Target, diphosphoinositol polyphosphate phosphohydrolase 3-alpha from Magnetospirillum: MPSPKTRLQFAAFPYRVVDGQPMVALVTSRETRRWILPKGQPEKRLKPHQVAEVEAYEEAGLIGRIVERPLCAFPSLKRLRSGREVPTEVVVFLLEVQHELDNWPERRQRQRRWMSPGEAAAVTGEAGLVPVLLEFEALWV

Starting binder, a nanobody (VHH), numbered sequentially along its chain: QLQLVESGGGLVQAGGSMRLSCAASRNLILYTVGWHRQAPGKQRELVAKIGAGLTDYADSVKGRFTISRDNTKNTVYLQMNSLKVEDTAVYYCAAELPWIPEVYWGQGTQVTVSS

Modelled complex:
């Protein structure tokens, strides 16, 4: 029997390499202005990695090569319109960014910021993302 | 330079239970980790794997074995219940990253199920 249903979210982990070092992009959440990965809910006509790819474009103006095999997953909470928080699982897909747009669908609603993984780990509002960022940075030693 | 060390193997009676541990030298959050086994005279086979919130099992162990992960302890577990003589094998832990073709292997731990 499958486990009790947990709401899924699909996130992009957008990165690029600058002088041999990784940089990652985070965006602010719309309501609480926390630094998070671009992410969205499952969509009927899209595979999970394709949802992540679309959200990277819509929320962050980032386009590139999305990797179909998930990078990782971590538990999180989603704030509903009522103010209630429900448990979620965030499945993360690596996005090698090839194009950064100056104008994108949610530009007026979100900030976008490139950081080292260590800087991102220090500022993210997603506790589950911290070990992801630290281990990602460690791969580039 | 990921290092994996298996433990928890030994002798157990059929119908019994055993828990294997795979301790890693680094946080496994980014890794897909699998348990494999090799019985005498047979090829190594995947038993169970865990990664990115998903688990998968070989048909021969579904409902009897459970893979789990504790990233705070850098450890992956294989809980084996309702053991059968045919589960006798050396069990290996393996870890891989999605974008690198390298697989890191442990040294193996013997599981022997007596009738």

The site combined a loop and strand of the target (Arg69 to Ala73) with a helical stretch (Pro131 to Leu139). It was largely hydrophobic, with charges at Arg69 and Glu135. In the starting binder, CDR1 lay mainly against the helical stretch, CDR2 met target Pro70 and Cys72, and CDR3 reached target Arg69, Leu71 and Leu139.

All structures and effects on binding came from a structure prediction model, and none was measured. Each mutant was built on and compared with the reference, the best design up to that point.

## Mutant 1: positions 27 and 98

Asn27 to Lys and Pro98 to Asp together made the nanobody less likely to bind, by the model. Binder Asn27 had rested against target Glu135, and binder Pro98 against target Arg69. Each new charge was opposite to that of its target neighbour, yet the mutant could not be placed reliably. Losing the rigid proline may have loosened CDR3, but neither substitution was tested alone.

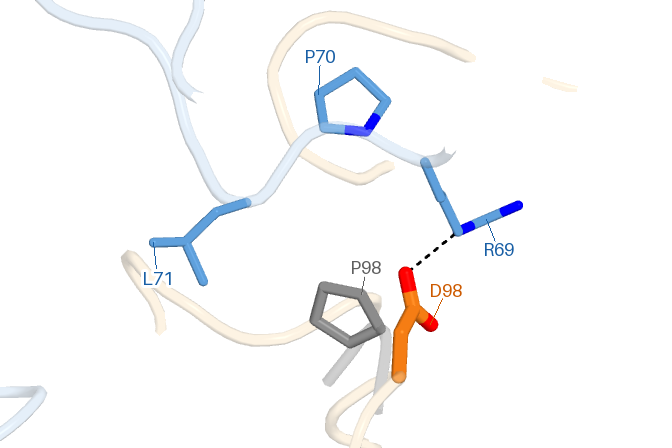
Binder Pro98 to Asp, with the old side chain in gray, the new one in orange, and target Arg69, Pro70 and Leu71 in blue. Dashes in these pictures mark polar contacts in a single prediction; the text goes by what most predictions agree on, which may be fewer bonds.

## Mutant 2: position 26

With Arg26 to His, the modelled interface deteriorated sharply. This CDR1 arginine had formed a salt bridge with target Glu135, and the mutant had no dependable binding geometry. Histidine is shorter and mostly neutral, so it probably lacked both the reach and the charge.

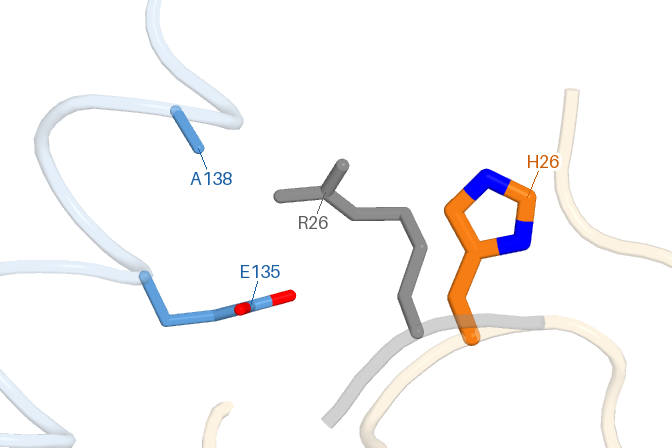
Binder Arg26 to His, beside target Glu135 and Ala138.

## Mutant 3: position 30

The Leu30 to Arg mutant was predicted to bind far more weakly. In CDR1, the leucine had nestled among target Leu71, Cys72, Glu135 and Phe136. Arginine might have paired with the glutamate, but no convincing complex emerged, perhaps because burying a charge in this mostly nonpolar patch cost too much.

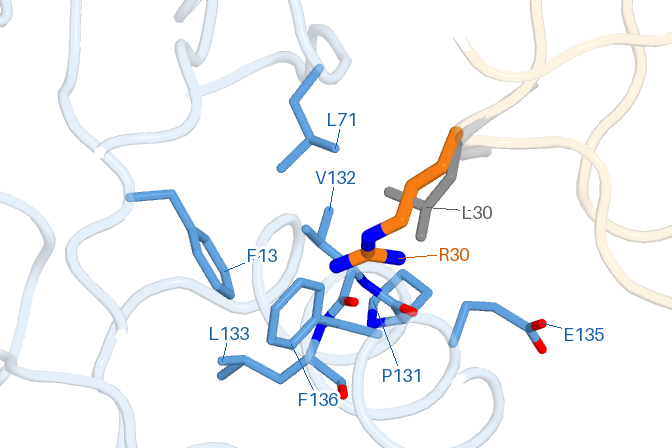
Binder Leu30 to Arg, overlaid on the reference pose near target Leu71, Val132, Glu135 and Phe136.

## Mutant 4: position 26

Arg26 to Gln left the nanobody much less likely to bind, by the model. Glutamine can donate hydrogen bonds but cannot reproduce the salt bridge to target Glu135, and the binder's placement became uncertain. Polarity alone seemed insufficient here.

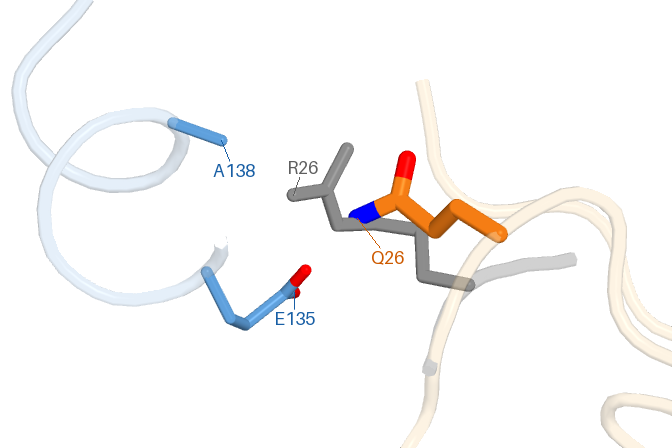
Binder Arg26 to Gln, with target Glu135 and Ala138.

## Mutant 5: position 53

After Gly53 to Lys in CDR2, predicted binding was essentially unchanged. The glycine had only grazed target Ala73 and Glu89, whereas the lysine lay against target Glu89 and Val91. The added contact may have been offset by the cost of restraining a flexible side chain. The starting design remained the reference.

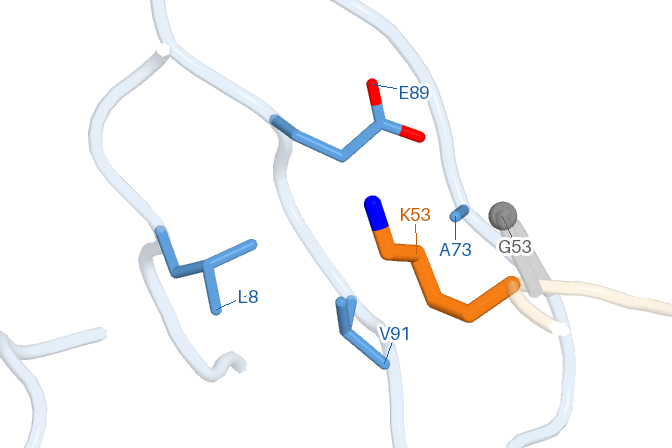
Binder Gly53 to Lys, among target Leu8, Ala73, Glu89 and Val91.

## Mutant 6: positions 52 and 99

When Ala52 to Trp was combined with Trp99 to Leu, the modelled interface deteriorated. Ala52 in CDR2 had fitted against target Pro70 and Cys72, while Trp99 in CDR3 had covered target Leu71 and Leu139. Crowding at the first position or lost coverage at the second was plausible, but the mutant's structure was too uncertain to tell.

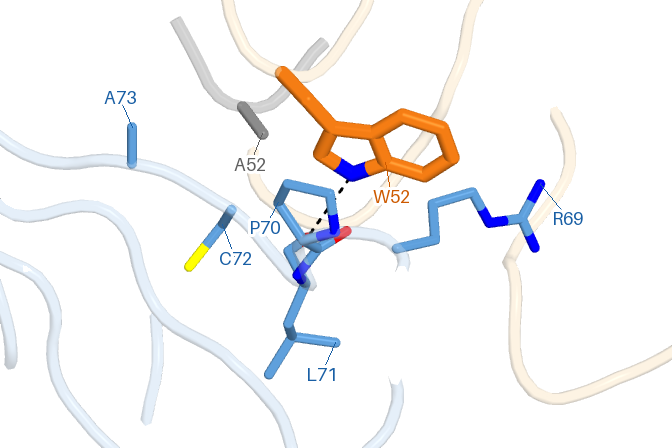
Binder Ala52 to Trp, next to target Arg69 through Ala73.

## Mutant 7: positions 26 and 99

Arg26 to Ser with Trp99 to Phe gave weaker predicted binding. Serine could not replace the salt bridge to target Glu135, while phenylalanine kept an aromatic ring where tryptophan had met target Leu71 and Leu139. The new contacts could not be established. Mutants 2 and 4 cast suspicion on the loss of arginine, although this pair did not isolate it.

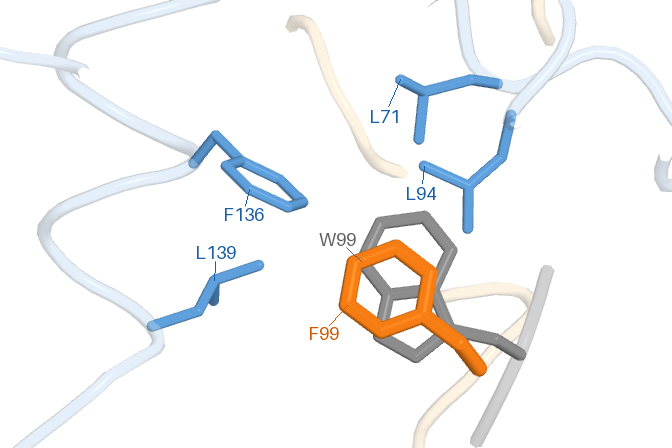
Binder Trp99 to Phe, with target Leu71, Leu94, Phe136 and Leu139.

## Mutant 8: positions 29 and 96

Ile29 to Leu and Glu96 to Asp were made together, and the modelled interface improved. Leu29 in CDR1 kept the isoleucine's contacts with target Pro131, Val132 and Glu135. Asp96 in CDR3 preserved the salt bridge to target Arg69 and added a backbone hydrogen bond with that residue. Elsewhere, binder Arg26 and Tyr31 gained contact with target Leu139, and binder Trp99 with target Phe136.

The shorter acid and differently branched hydrophobe may have let the loops settle closer, though neither could be credited alone. Both were carried forward in the new reference.

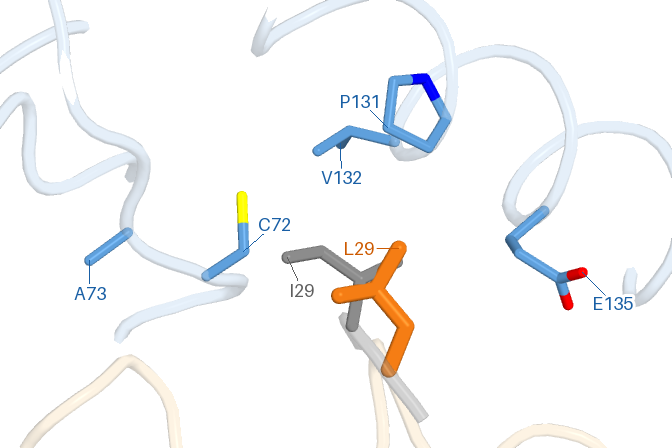
Binder Ile29 to Leu, near target Pro131, Val132 and Glu135.

## Mutant 9: position 99

Trp99 to Phe, now on its own, yielded a nanobody predicted to bind more tightly. In the reference, the tryptophan had touched target Leu71, Leu94, Phe136, Leu139 and Trp140, and phenylalanine retained only the leucines. Binder Leu30 also lost contact with target Leu139, and binder Asp96 lost its backbone hydrogen bond.

These losses did not explain the gain, although the smaller ring may have fitted the leucine patch more comfortably. The result pointed further toward Arg26 to Ser as the problem in mutant 7, albeit in a different background. Phe99 joined the reference.

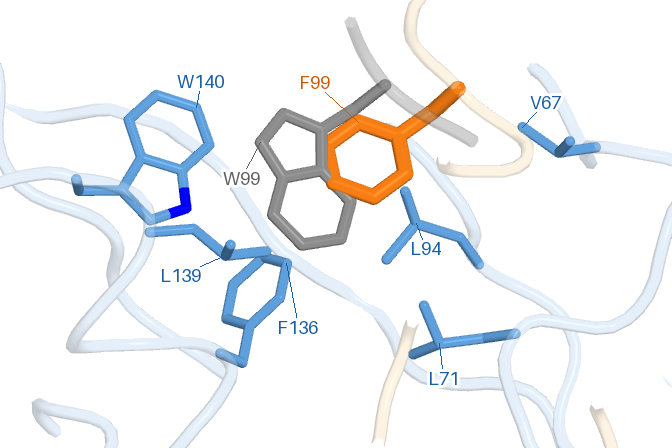
Binder Trp99 to Phe, among target Val67, Leu71, Leu94, Phe136, Leu139 and Trp140.

## Mutant 10: position 30

Leu30 to Lys caused a large deterioration of the modelled interface. The leucine's packing against target Leu71, Cys72, Glu135 and Phe136 gave way to a poorly defined complex. As with arginine, a positive side chain appeared ill suited to this greasy surface, despite the nearby glutamate.

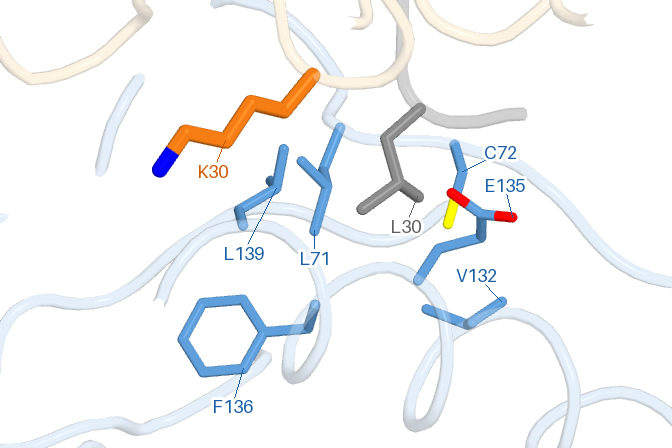
Binder Leu30 to Lys, beside target Leu71, Cys72, Glu135 and Phe136.

## Mutant 11: position 26

With Arg26 to Phe, the model judged binding far less likely. In this reference, the arginine donated a hydrogen bond to the backbone of target Ala138 instead of making its earlier salt bridge. A phenyl ring could do neither, and the mutant found no reliable position. Every replacement tried here was consistent with a need for a long, positively charged donor.

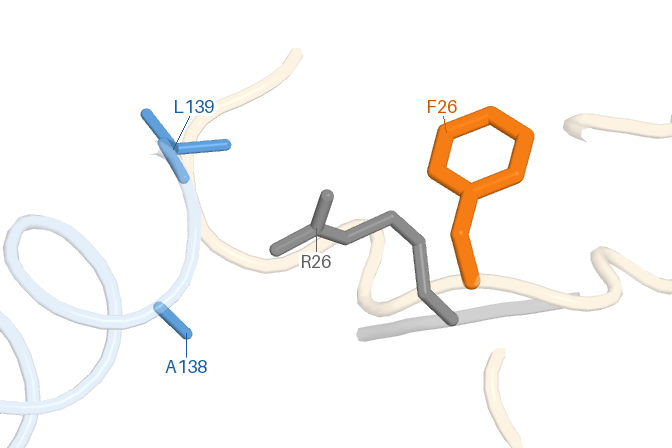
Binder Arg26 to Phe, superimposed on the reference pose beside target Ala138 and Leu139.

## Mutant 12: positions 29 and 99

The mutant carrying Leu29 to Tyr and Phe99 to Ser was predicted to bind much more weakly. Tyrosine still lay against target Pro131, Val132 and Glu135. Serine, however, gave up the ring's packing with target Leu71, Leu94 and Leu139, and merely brushed target Arg65, Val67 and Leu94. Target Arg69 gained a backbone hydrogen bond with binder Leu97 but lost its hydrogen bond with binder Thr32. Uncovering the leucine patch was the likelier cause, though a cost from the tyrosine could not be excluded.

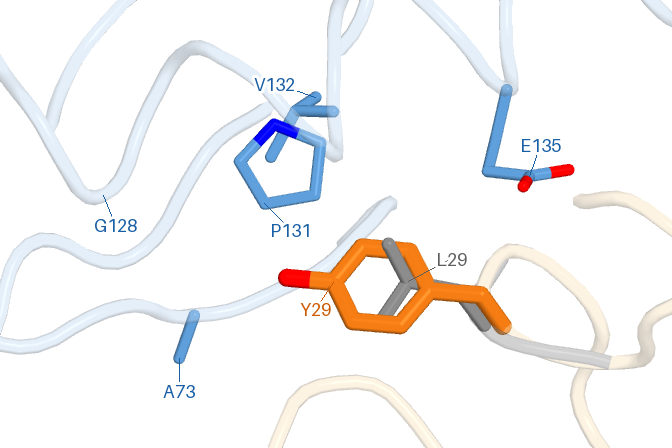
Binder Leu29 to Tyr, with target Pro131, Val132 and Glu135.

## Mutant 13: positions 30 and 52

Following Leu30 to Gln and Ala52 to Thr, the modelled interface deteriorated severely. Glutamine put a polar amide where leucine had met target Leu71 and Phe136, and threonine added bulk where alanine had met target Pro70 and Cys72. No trustworthy arrangement resulted. Lost hydrophobic packing at position 30 would agree with mutants 3 and 10, but the threonine may also have contributed.

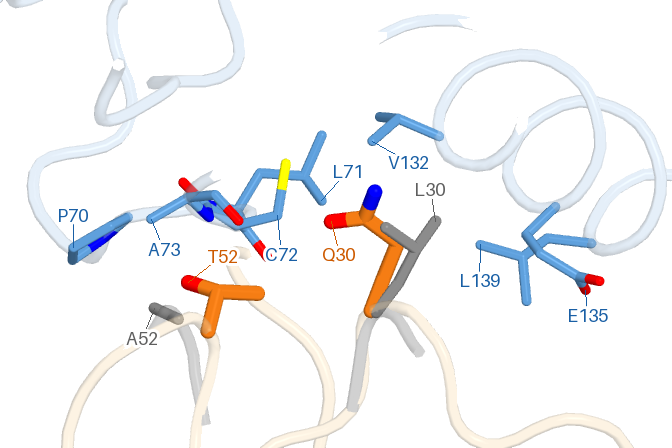
Binder Leu30 to Gln and Ala52 to Thr, overlaid on the reference pose near target Pro70, Leu71, Cys72 and Glu135.

## Mutant 14: position 96

Asp96 to Trp greatly weakened predicted binding. The aspartate's salt bridge with target Arg69 disappeared, and the tryptophan hardly reached that residue. Binder Pro98 also came away from target Arg69, and binder Phe99 from target Leu71, suggesting that the charge pair had helped hold CDR3 in place.

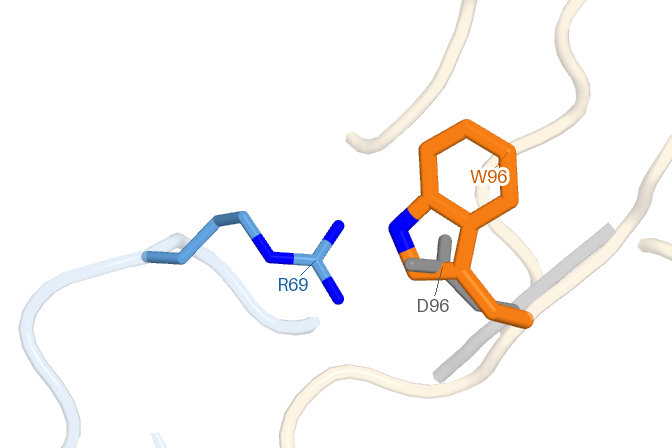
Binder Asp96 to Trp, beside target Arg69.

## Mutant 15: positions 32 and 98

Thr32 to Tyr with Pro98 to Ala made the nanobody more likely to bind, by the model. Thr32 in CDR1 had hydrogen bonded to target Arg69, whereas the tyrosine leaned on that arginine and hydrogen bonded to the backbone of target Pro70. In CDR3, Ala98 kept the proline's contact with target Arg69 but not those with Pro70 and Leu71. Binder Lys49 also ended up near target Arg69, a potentially repulsive pairing.

The tyrosine's contacts may have outweighed these costs, or alanine may have relaxed the loop, as the two were not tested separately. Both were kept.

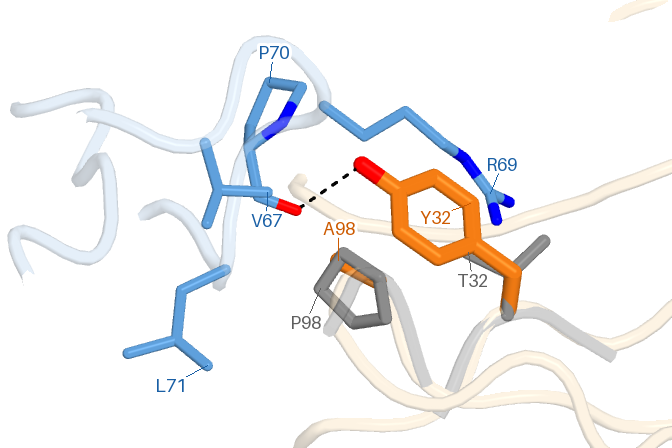
Binder Thr32 to Tyr and Pro98 to Ala, with target Val67, Arg69, Pro70 and Leu71.

## The resulting design

Mutant 15 was the best overall, with a confidently modelled interface and much tighter predicted binding than the start. It carried Ile29 to Leu, Thr32 to Tyr, Glu96 to Asp, Pro98 to Ala and Trp99 to Phe.

Its sequence: QLQLVESGGGLVQAGGSMRLSCAASRNLLLYYVGWHRQAPGKQRELVAKIGAGLTDYADSVKGRFTISRDNTKNTVYLQMNSLKVEDTAVYYCAADLAFIPEVYWGQGTQVTVSS

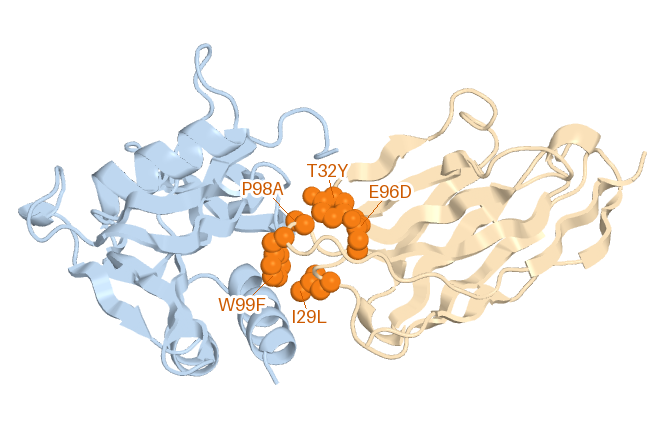
The whole final complex, with the target in pale blue, the binder in pale orange and the side chains that differ from the start as orange spheres.

## What the predictions favored

The predictions favored hydrophobic side chains over the target's nonpolar surface: binder Leu30 against target Leu71 and Phe136, binder Leu29 against target Pro131 and Val132, and binder Phe99, in preference to tryptophan, on target Leu71, Leu94 and Leu139. They also favored two charged anchors: binder Arg26 near target Glu135 and Ala138, and an acid at binder position 96 facing target Arg69. Binder Tyr32 and Ala98 were preferred as a pair around that same arginine.

By the model, the changes to avoid were replacing Arg26, putting a positive charge at position 30 and exchanging the acid at 96 for a bulky ring. Polar residues at 30 or 99 and larger ones at 52 also looked unfavorable, though that evidence came only from paired substitutions.